Engineer: The site on this YopX protein domain-containing protein from Bacteroidota mixes charged side chains, exposed backbone and hydrophobic patches. How does a nanobody cover the greasy parts while satisfying the polar groups beside them?

The target is: MSIDLTGKRVLRLTLSKKPFEVMVTGEKDFEHRKKGKWIESRLFDKKGNKRDYDLVLFFNGYGNDKPYFIVEYKGFEVYDKCVSLMSFYNGLTVDARIGDYIIQLGKILEIGNYDNRKHTSL

The starting nanobody is: QLQLVETGGGLVKPGGSLRLSCVVSGFTSDSGLTAWVRQAPGKELEWVSSIFTDGDRTYYEDSVKGRFTISTDNAKNTLYLQMSSLKPEDTAVYYCARRLGRYSADHYWGQGTQVTVSS

Structure prediction before any mutation:
């Protein structure tokens, strides 16, 4: 990791393979999280105010040298659309429900430990 | 109705260059991502490069970084892929593809343009 994170407010999240694949291509420039205590503790402080971050650090899995990328944090929204299912070119589907969280992402600043030549399906 | 048409493919020797074009026509007011995707004979589709309509966010797969450049000319509704230092492994049909909106289930594809890199 070449970016210096000192003094940055960083949201750290883990992704499975298919979301990681489409997010590093820019096709999916957001992260969907269902309502729940864990994600809410990351998005809100104890007073119920939105936490603010500079960056999001995404990992694909656990262990040393796992794939990661670092991207600008652009806040989050509460999902309010009635779209039944989102689809992406690698076969990922996302079923976002009203009330779920959509973490907004900006520019990808770094991708590491990842070979993005992997096969995709449409 | 959104339509994409690729041009600029052809036969080129290793180390050569080509510029692919994708002309986008039809009505769209949404921001979106436009991508180049390729398919070699007998292989699955491989993502190559992406650009958002704002032109500021560009993405490349590792094997093409430093060799390929994606860009747009919004006045002409045209997406470009400048390919240089071409290798036989770059031989494929190259497609231009676009999603409308961030929450869409739909993709739009062009017909593809053949790129062949051979001595």
């Amino acid at each position: 990791m070449s970016i210096d994170l000192t003094g940055k407010r960083v949201l750290r999240l883990t992704l499975s393979k298919k979301p990681f694949e489409v997010m590093v291509t820019g096709e999916k420039d957001f992260e969907h999280r269902k309502k729940g205590k864990w994600i809410e503790s990351r998005l809100f402080d104890k007073k119920g105010n939105k936490r603010d971050y500079d960056l999001v650090l995404f990992f694909n899995g656990y262990g040393n040298d796992k794939p990661y990328f670092i991207v600008e944090y652009k806040g989050f929204e509460v999902y309010d659309k009635c779209v039944s299912l989102m689809s992406f070119y690698n076969g990922l589907t996302v079923d976002a429900r009203i009330g779920d969280y959509i973490i907004q992402l900006g520019k990808i600043l770094e991708i590491g430990n990842y070979d993005n030549r992997k096969h995709t399906s449409l | 109705q959104l339509q994409l048409v690729e041009t600029g493919g052809g036969l080129v020797k290793p180390g050569g260059s080509l510029r692919l074009s994708c002309v986008v026509s039809g009505f769209t007011s949404d921001s979106g991502l436009t991508a180049w995707v390729r398919q070699a004979p007998g292989k699955e589709l491989e993502w190559v490069s992406s650009i958002f309509t704002d032109g500021d966010r560009t993405y490349y797969e590792d094997s093409v970084k430093g060799r390929f450049t994606i860009s747009t000319d919004n006045a002409k509704n045209t997406l470009y892929l400048q390919m240089s230092s071409l290798k036989p492994e770059d031989t494929a049909v190259y497609y231009c593809a676009r999603r409308l909106g961030r929450y869409s289930a739909d993709h739009y594809w062009g017909q593809g343009t053949q790129v062949t890199v051979s001595s």

Analyst: We can compare each trial with the parent sequence, meaning the best design so far. All structures and outcomes here are computed predictions, untested by experiment. Numbering is sequential along each chain, with no antibody scheme.

Engineer: Tell me plainly whether Y103H in the binder helps or harms predicted binding.

Analyst: It harms it. Y103, in CDR3, rests against target F30, Y79 and M86, and the variant has no reliable pose. Histidine is probably too small and polar for that hydrophobic patch.

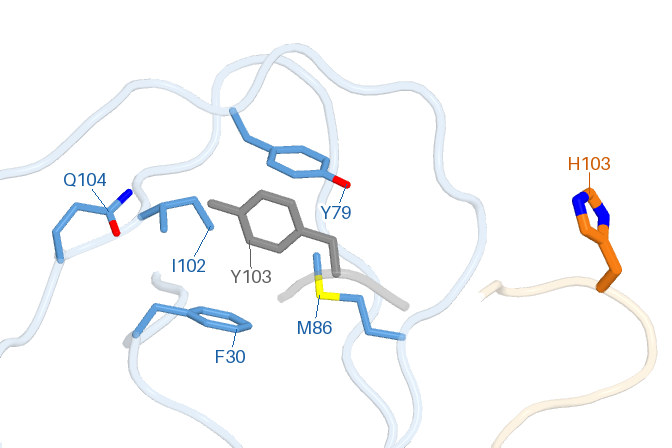
Y103H is overlaid on the parent pose, with the old side chain gray, the new one orange and target residues, including F30, Y79 and M86, blue. The close-ups each come from a single predicted structure, whose polar contacts are dashed; a bond that most other predictions lack is treated as absent in the text.

Engineer: How does Y59V/H107D compare with the parent sequence in predicted affinity?

Analyst: It falls short, with no dependable placement. Y59 in CDR2 covers target T25, G26 and I108, while H107 in CDR3 hydrogen-bonds to target E27 and touches F88. Valine may lack reach, and aspartate may repel E27.

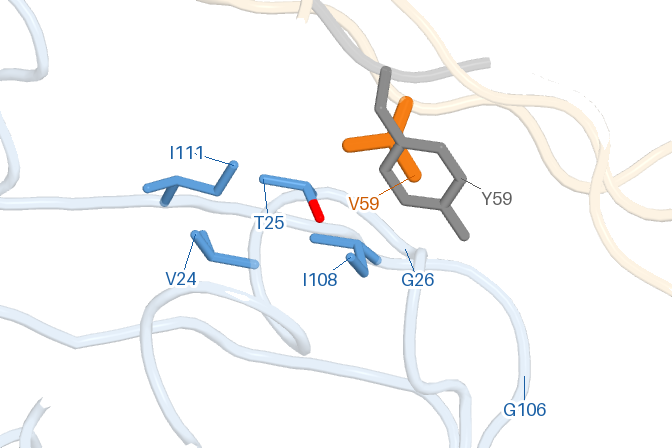
Y59V is shown with target T25, G26 and I108.

Engineer: Is R57H/S104T predicted to be a poorer binder?

Analyst: Yes, poorer, and its pose is uncertain. R57 in CDR2 forms a salt bridge with target D29, which a shorter, mostly neutral histidine is unlikely to keep. S104 in CDR3 only grazes target M86 and S87, though its edit could also contribute.

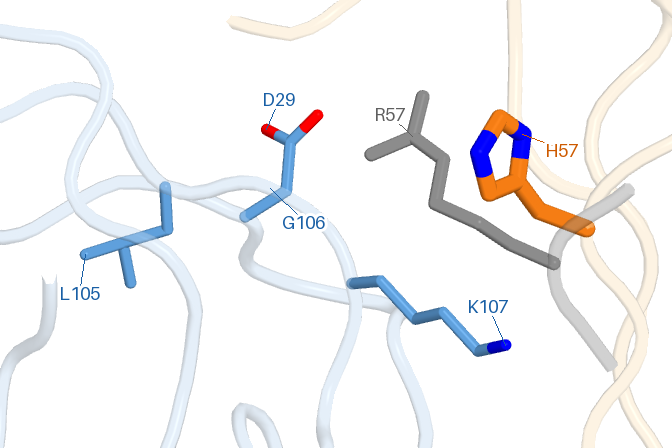
R57H is shown with target D29, L105 and K107.

Engineer: Does Y103V represent an improvement in modelled binding?

Analyst: No, a regression, without a trustworthy pose. Valine is hydrophobic but short, so spanning target F30, Y79 and M86 seems to take size as well.

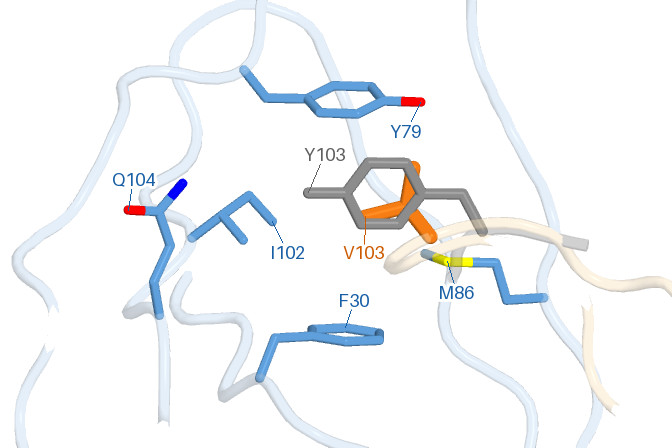
Y103V appears beside target F30, Y79 and M86.

Engineer: Is Y59K/R102A expected to improve recognition of the target?

Analyst: No, predicted recognition worsens, and no clear pose emerges. R102 in CDR3 pairs with target D29 through both charge and backbone, lies against F30 and hydrogen-bonds to Q104. Alanine cannot replace that network, but the loss of the binder's Y59 ring may matter too.

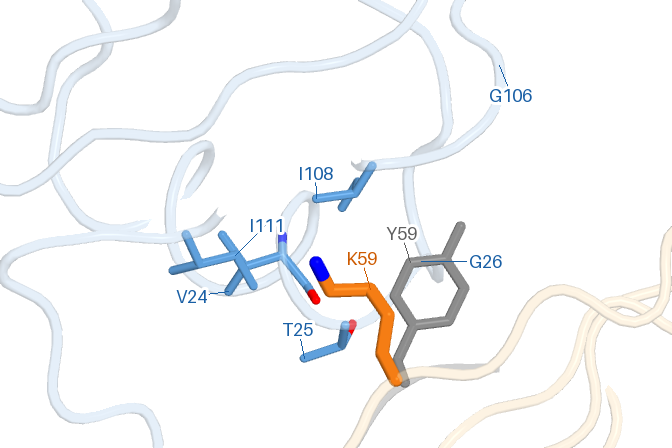
Y59K is overlaid on the parent pose near target T25, G26 and I108.

Engineer: Does R102N alone help or harm predicted binding?

Analyst: It harms it, leaving the placement uncertain. Asparagine can hydrogen-bond, but probably lacks the length and charge to link target D29, F30 and Q104.

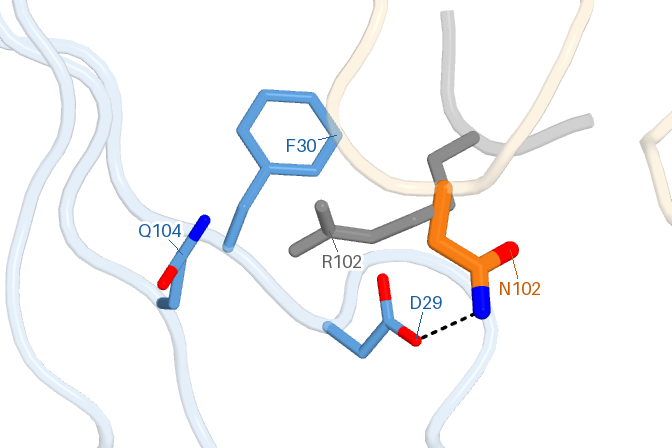
R102N is shown with target D29, F30 and Q104.

Engineer: How does L33K compare in computed affinity?

Analyst: It falls short of the parent sequence. L33 in CDR1 sits against target G26 and E27. Lysine might seem a natural partner for that glutamate, yet no reliable pose results, suggesting that leucine's packing is worth more here than a charge.

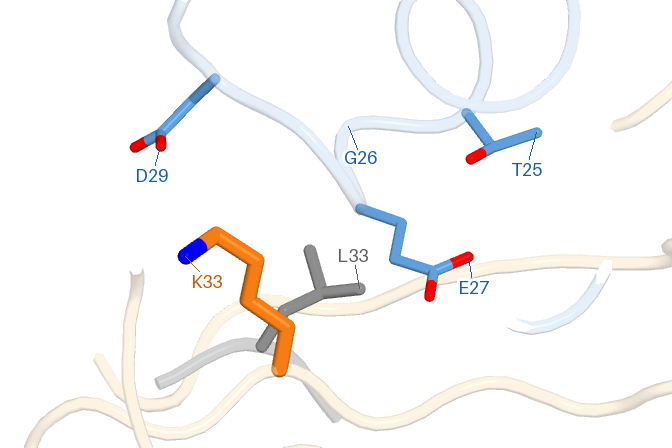
L33K appears beside target G26, E27 and D29.

Engineer: Is L33V/H107Y a poorer binder in the predictions?

Analyst: Yes, poorer. Valine shortens the side chain facing target G26 and E27, while tyrosine enlarges the one facing E27 and F88. With no dependable pose, the contacts cannot say which is responsible.

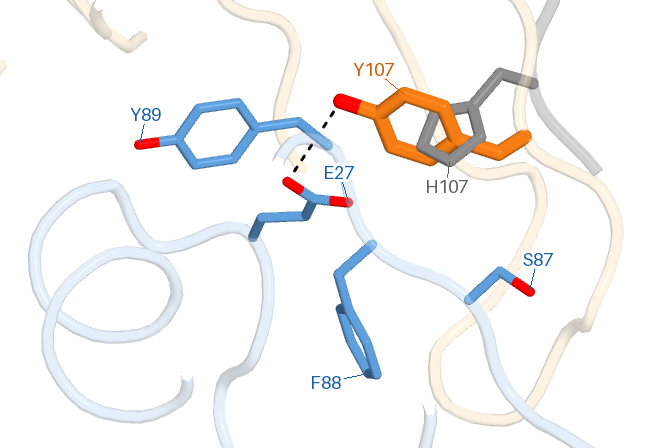
H107Y is shown with target E27, F88 and Y89.

Engineer: Does Y59S improve modelled binding?

Analyst: No, it is a regression, and the pose is unresolved. This edit isolates the binder's Y59 and suggests that a hydroxyl cannot stand in for a ring lying across target T25, G26 and I108.

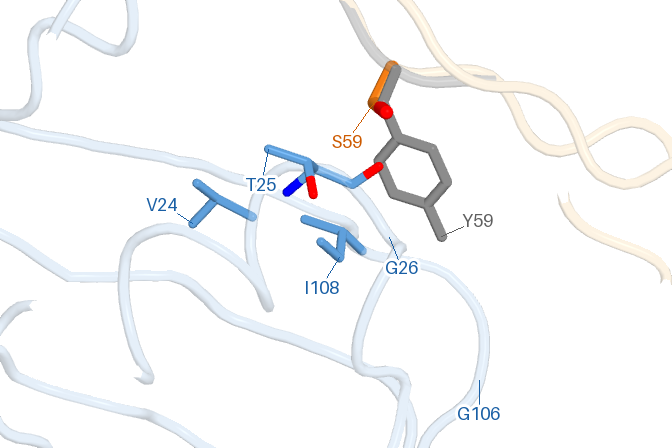
Y59S is overlaid on the parent pose near target T25, G26 and I108.

Engineer: Does R99K confer better predicted recognition?

Analyst: Yes, recognition improves, and R99K enters the parent sequence. This CDR3 lysine keeps arginine's salt bridge to target E27 and hydrogen bond to the S87 backbone. It loses contact with target F88, and binder Y60 loses its backbone bond to target N116. The slimmer cation may fit more easily, but the contacts do not explain the gain.

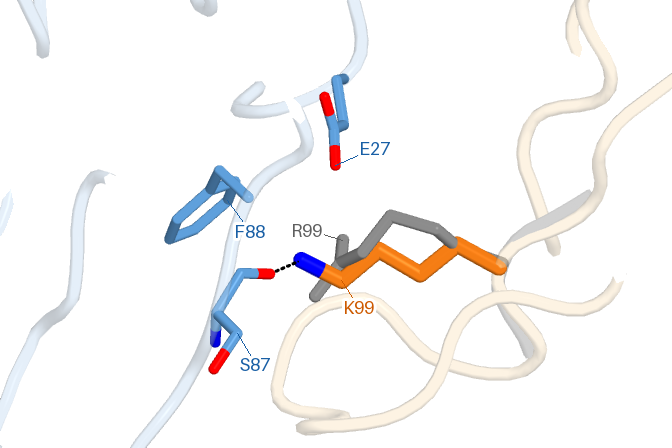
R99K is shown with target E27, S87 and F88.

Engineer: Tell me whether L33D/K99N helps or harms predicted binding.

Analyst: It harms it greatly, leaving no credible pose. Both binder positions touch target E27, so the edits plausibly put a repelling charge beside that glutamate while removing its positive partner.

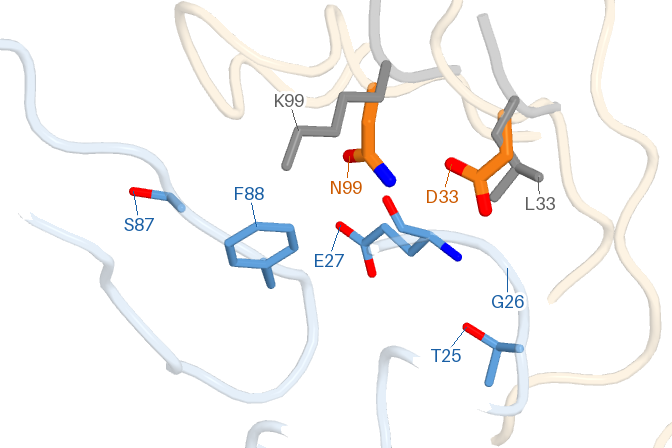
L33D/K99N is overlaid on the parent pose near target G26, E27 and S87.

Engineer: How does R57Y/K99R compare in expected affinity?

Analyst: It falls short, with an uncertain placement. K99R undoes the favorable edit, and tyrosine cannot form the salt bridge to target D29. Their shares cannot be separated.

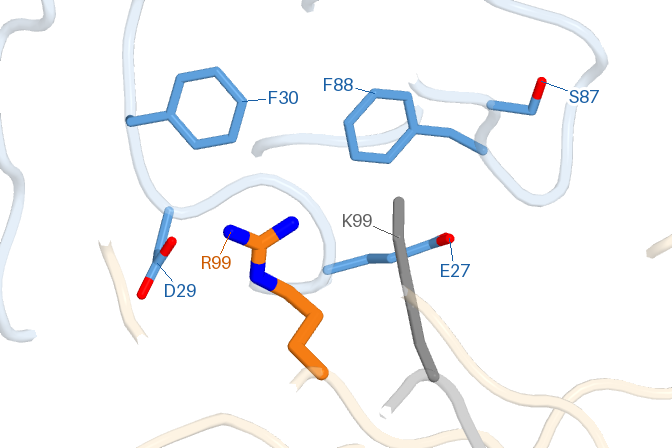
K99R appears beside target E27, S87 and F88.

Engineer: Is R57N/Y59S predicted to bind more poorly?

Analyst: Yes, far more poorly, with no settled pose. CDR2 gives up both the charge facing target D29 and the ring covering T25, G26 and I108. Y59S is already unfavorable alone, so R57N's part is unclear.

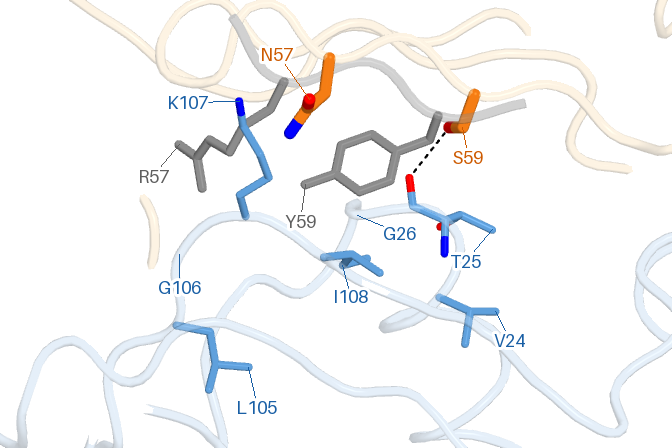
R57N/Y59S is shown with target T25, G26, K107 and I108.

Engineer: Does F52H/H107Y represent an improvement in computed binding?

Analyst: Yes, a large one, and both edits carry forward. In CDR2, F52 simply rests on target G26 and D29, whereas H52 keeps the D29 contact and hydrogen-bonds to the G26 backbone. Y107 retains the hydrogen bond to target E27 and packs against E27 and L122 instead of F88.

Elsewhere, binder V37, L45 and D56 gain contacts with target L122, S121 and K107, respectively, while K99 loses its bond to target S87 and Y103 leaves target Y79. Satisfying exposed backbone is a plausible benefit, but neither edit is isolated.

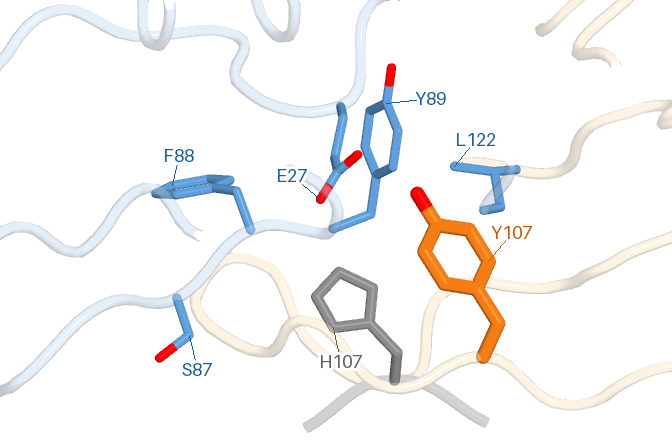
H107Y is shown with target E27, F88 and L122.

Engineer: Does R57F improve predicted recognition?

Analyst: No, it worsens sharply. R57 now bridges to target D29, hydrogen-bonds to the L105 backbone and lies along G106 and K107. Phenylalanine keeps only the packing. Binder D56 also loses its packing and salt bridge with target K107, and binder L45 leaves target S121. Arginine's polar tip appears to hold this region together.

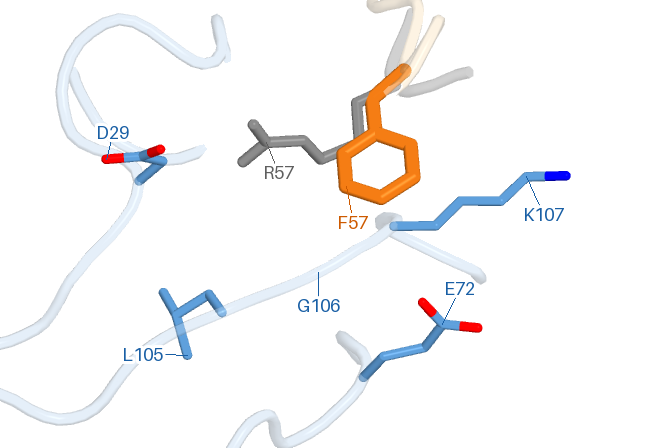
R57F appears beside target D29, L105, G106 and K107.

Engineer: Does G101S/Y107A help or harm modelled binding?

Analyst: It helps, and both CDR3 edits join the parent sequence. Position 101 has no persistent target contact before or after. A107 gives up target E27 and only brushes L122.

Meanwhile, binder Y103 regains target Y79, and binder A105 trades packing against target S87 for a hydrogen bond from its own backbone. Binder V37 and L45 lose their contacts with target L122 and S121. The loop may settle better, though neither edit can take sole credit.

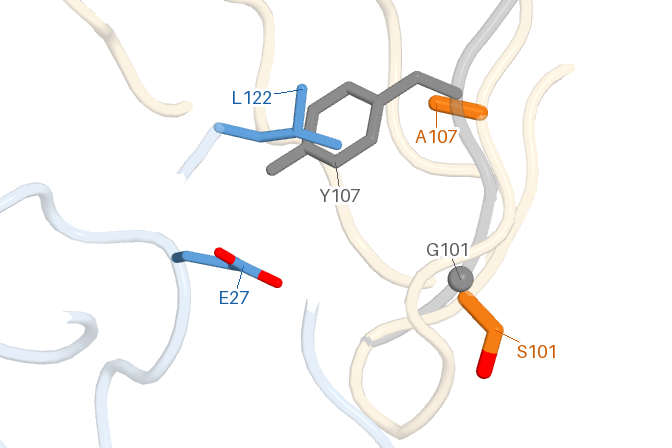
G101S/Y107A is shown with target E27 and L122.

Engineer: How does D56S/Y103H compare in predicted affinity?

Analyst: It falls far short, without a reliable pose. Serine removes the CDR2 charge paired with target K107. Y103 by now touches target F30, Y79, K81 and M86 and shares a backbone hydrogen bond with S87, and histidine again probably covers that patch poorly.

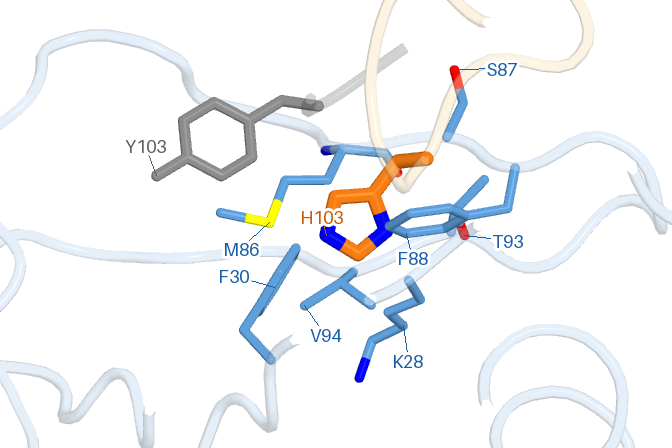
Y103H is overlaid on the parent pose near target F30, M86 and S87.

Engineer: Is Y59S/S104F expected to be a poorer binder?

Analyst: Yes, much poorer, and its placement is unresolved. The ring over target T25, G26 and I108 is removed again. Phenylalanine may also crowd a spot where serine just skims target S87, but that edit is never tried alone.

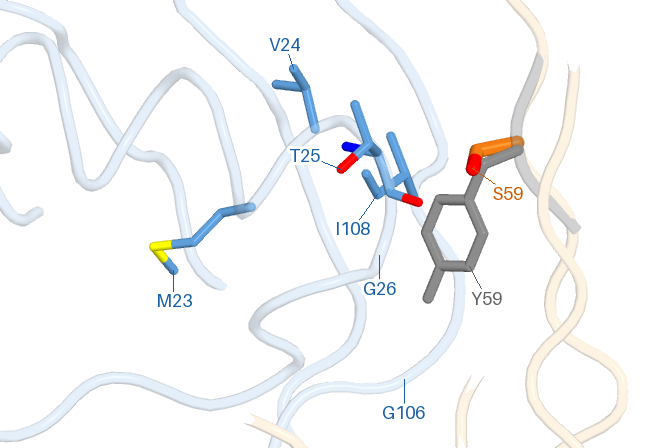
Y59S is overlaid on the parent pose near target T25, G26 and I108.

Engineer: Which design comes out best overall?

Analyst: The one carrying F52H/R99K/G101S/H107A relative to the start. It is predicted to bind far better, with a confidently modelled interface.

Its sequence is: QLQLVETGGGLVKPGGSLRLSCVVSGFTSDSGLTAWVRQAPGKELEWVSSIHTDGDRTYYEDSVKGRFTISTDNAKNTLYLQMSSLKPEDTAVYYCARKLSRYSADAYWGQGTQVTVSS

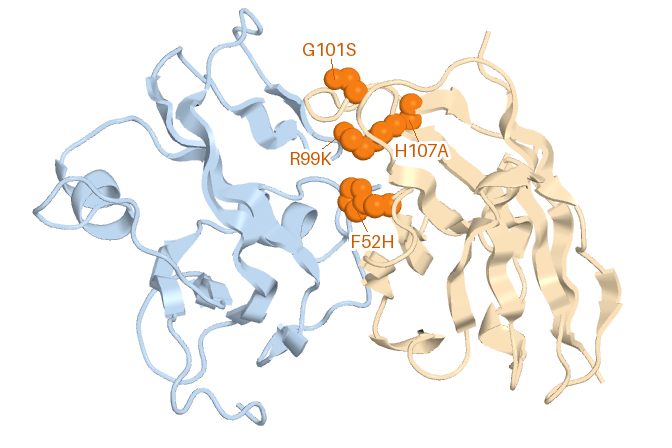
The whole complex shows the target in pale blue and the binder in pale orange, with side chains that differ from the start as orange spheres.

Engineer: What does this target want from a binder?

Analyst: The predictions favor long cations facing the target's acids: R57 and R102 at target D29, and lysine over arginine at 99, beside target E27. Binder D56 supplies the opposite pairing with target K107. They also favor broad rings, with Y103 on the target's F30, Y79 and M86 patch and Y59 across its T25, G26 and I108, plus leucine at binder position 33.

Paired edits give more tentative support to a hydrogen-bonding histidine at 52 and a small residue at 107 alongside S101. The binder's framework W47 and W109 pack around target L122, though no trial probes them.

The changes to avoid, on these predictions, are shrinking the Y59 or Y103 rings, neutralizing the interface cations and putting a charge at 33. Even a bulky ring that preserves packing is a poor substitute for R57's polar bonds.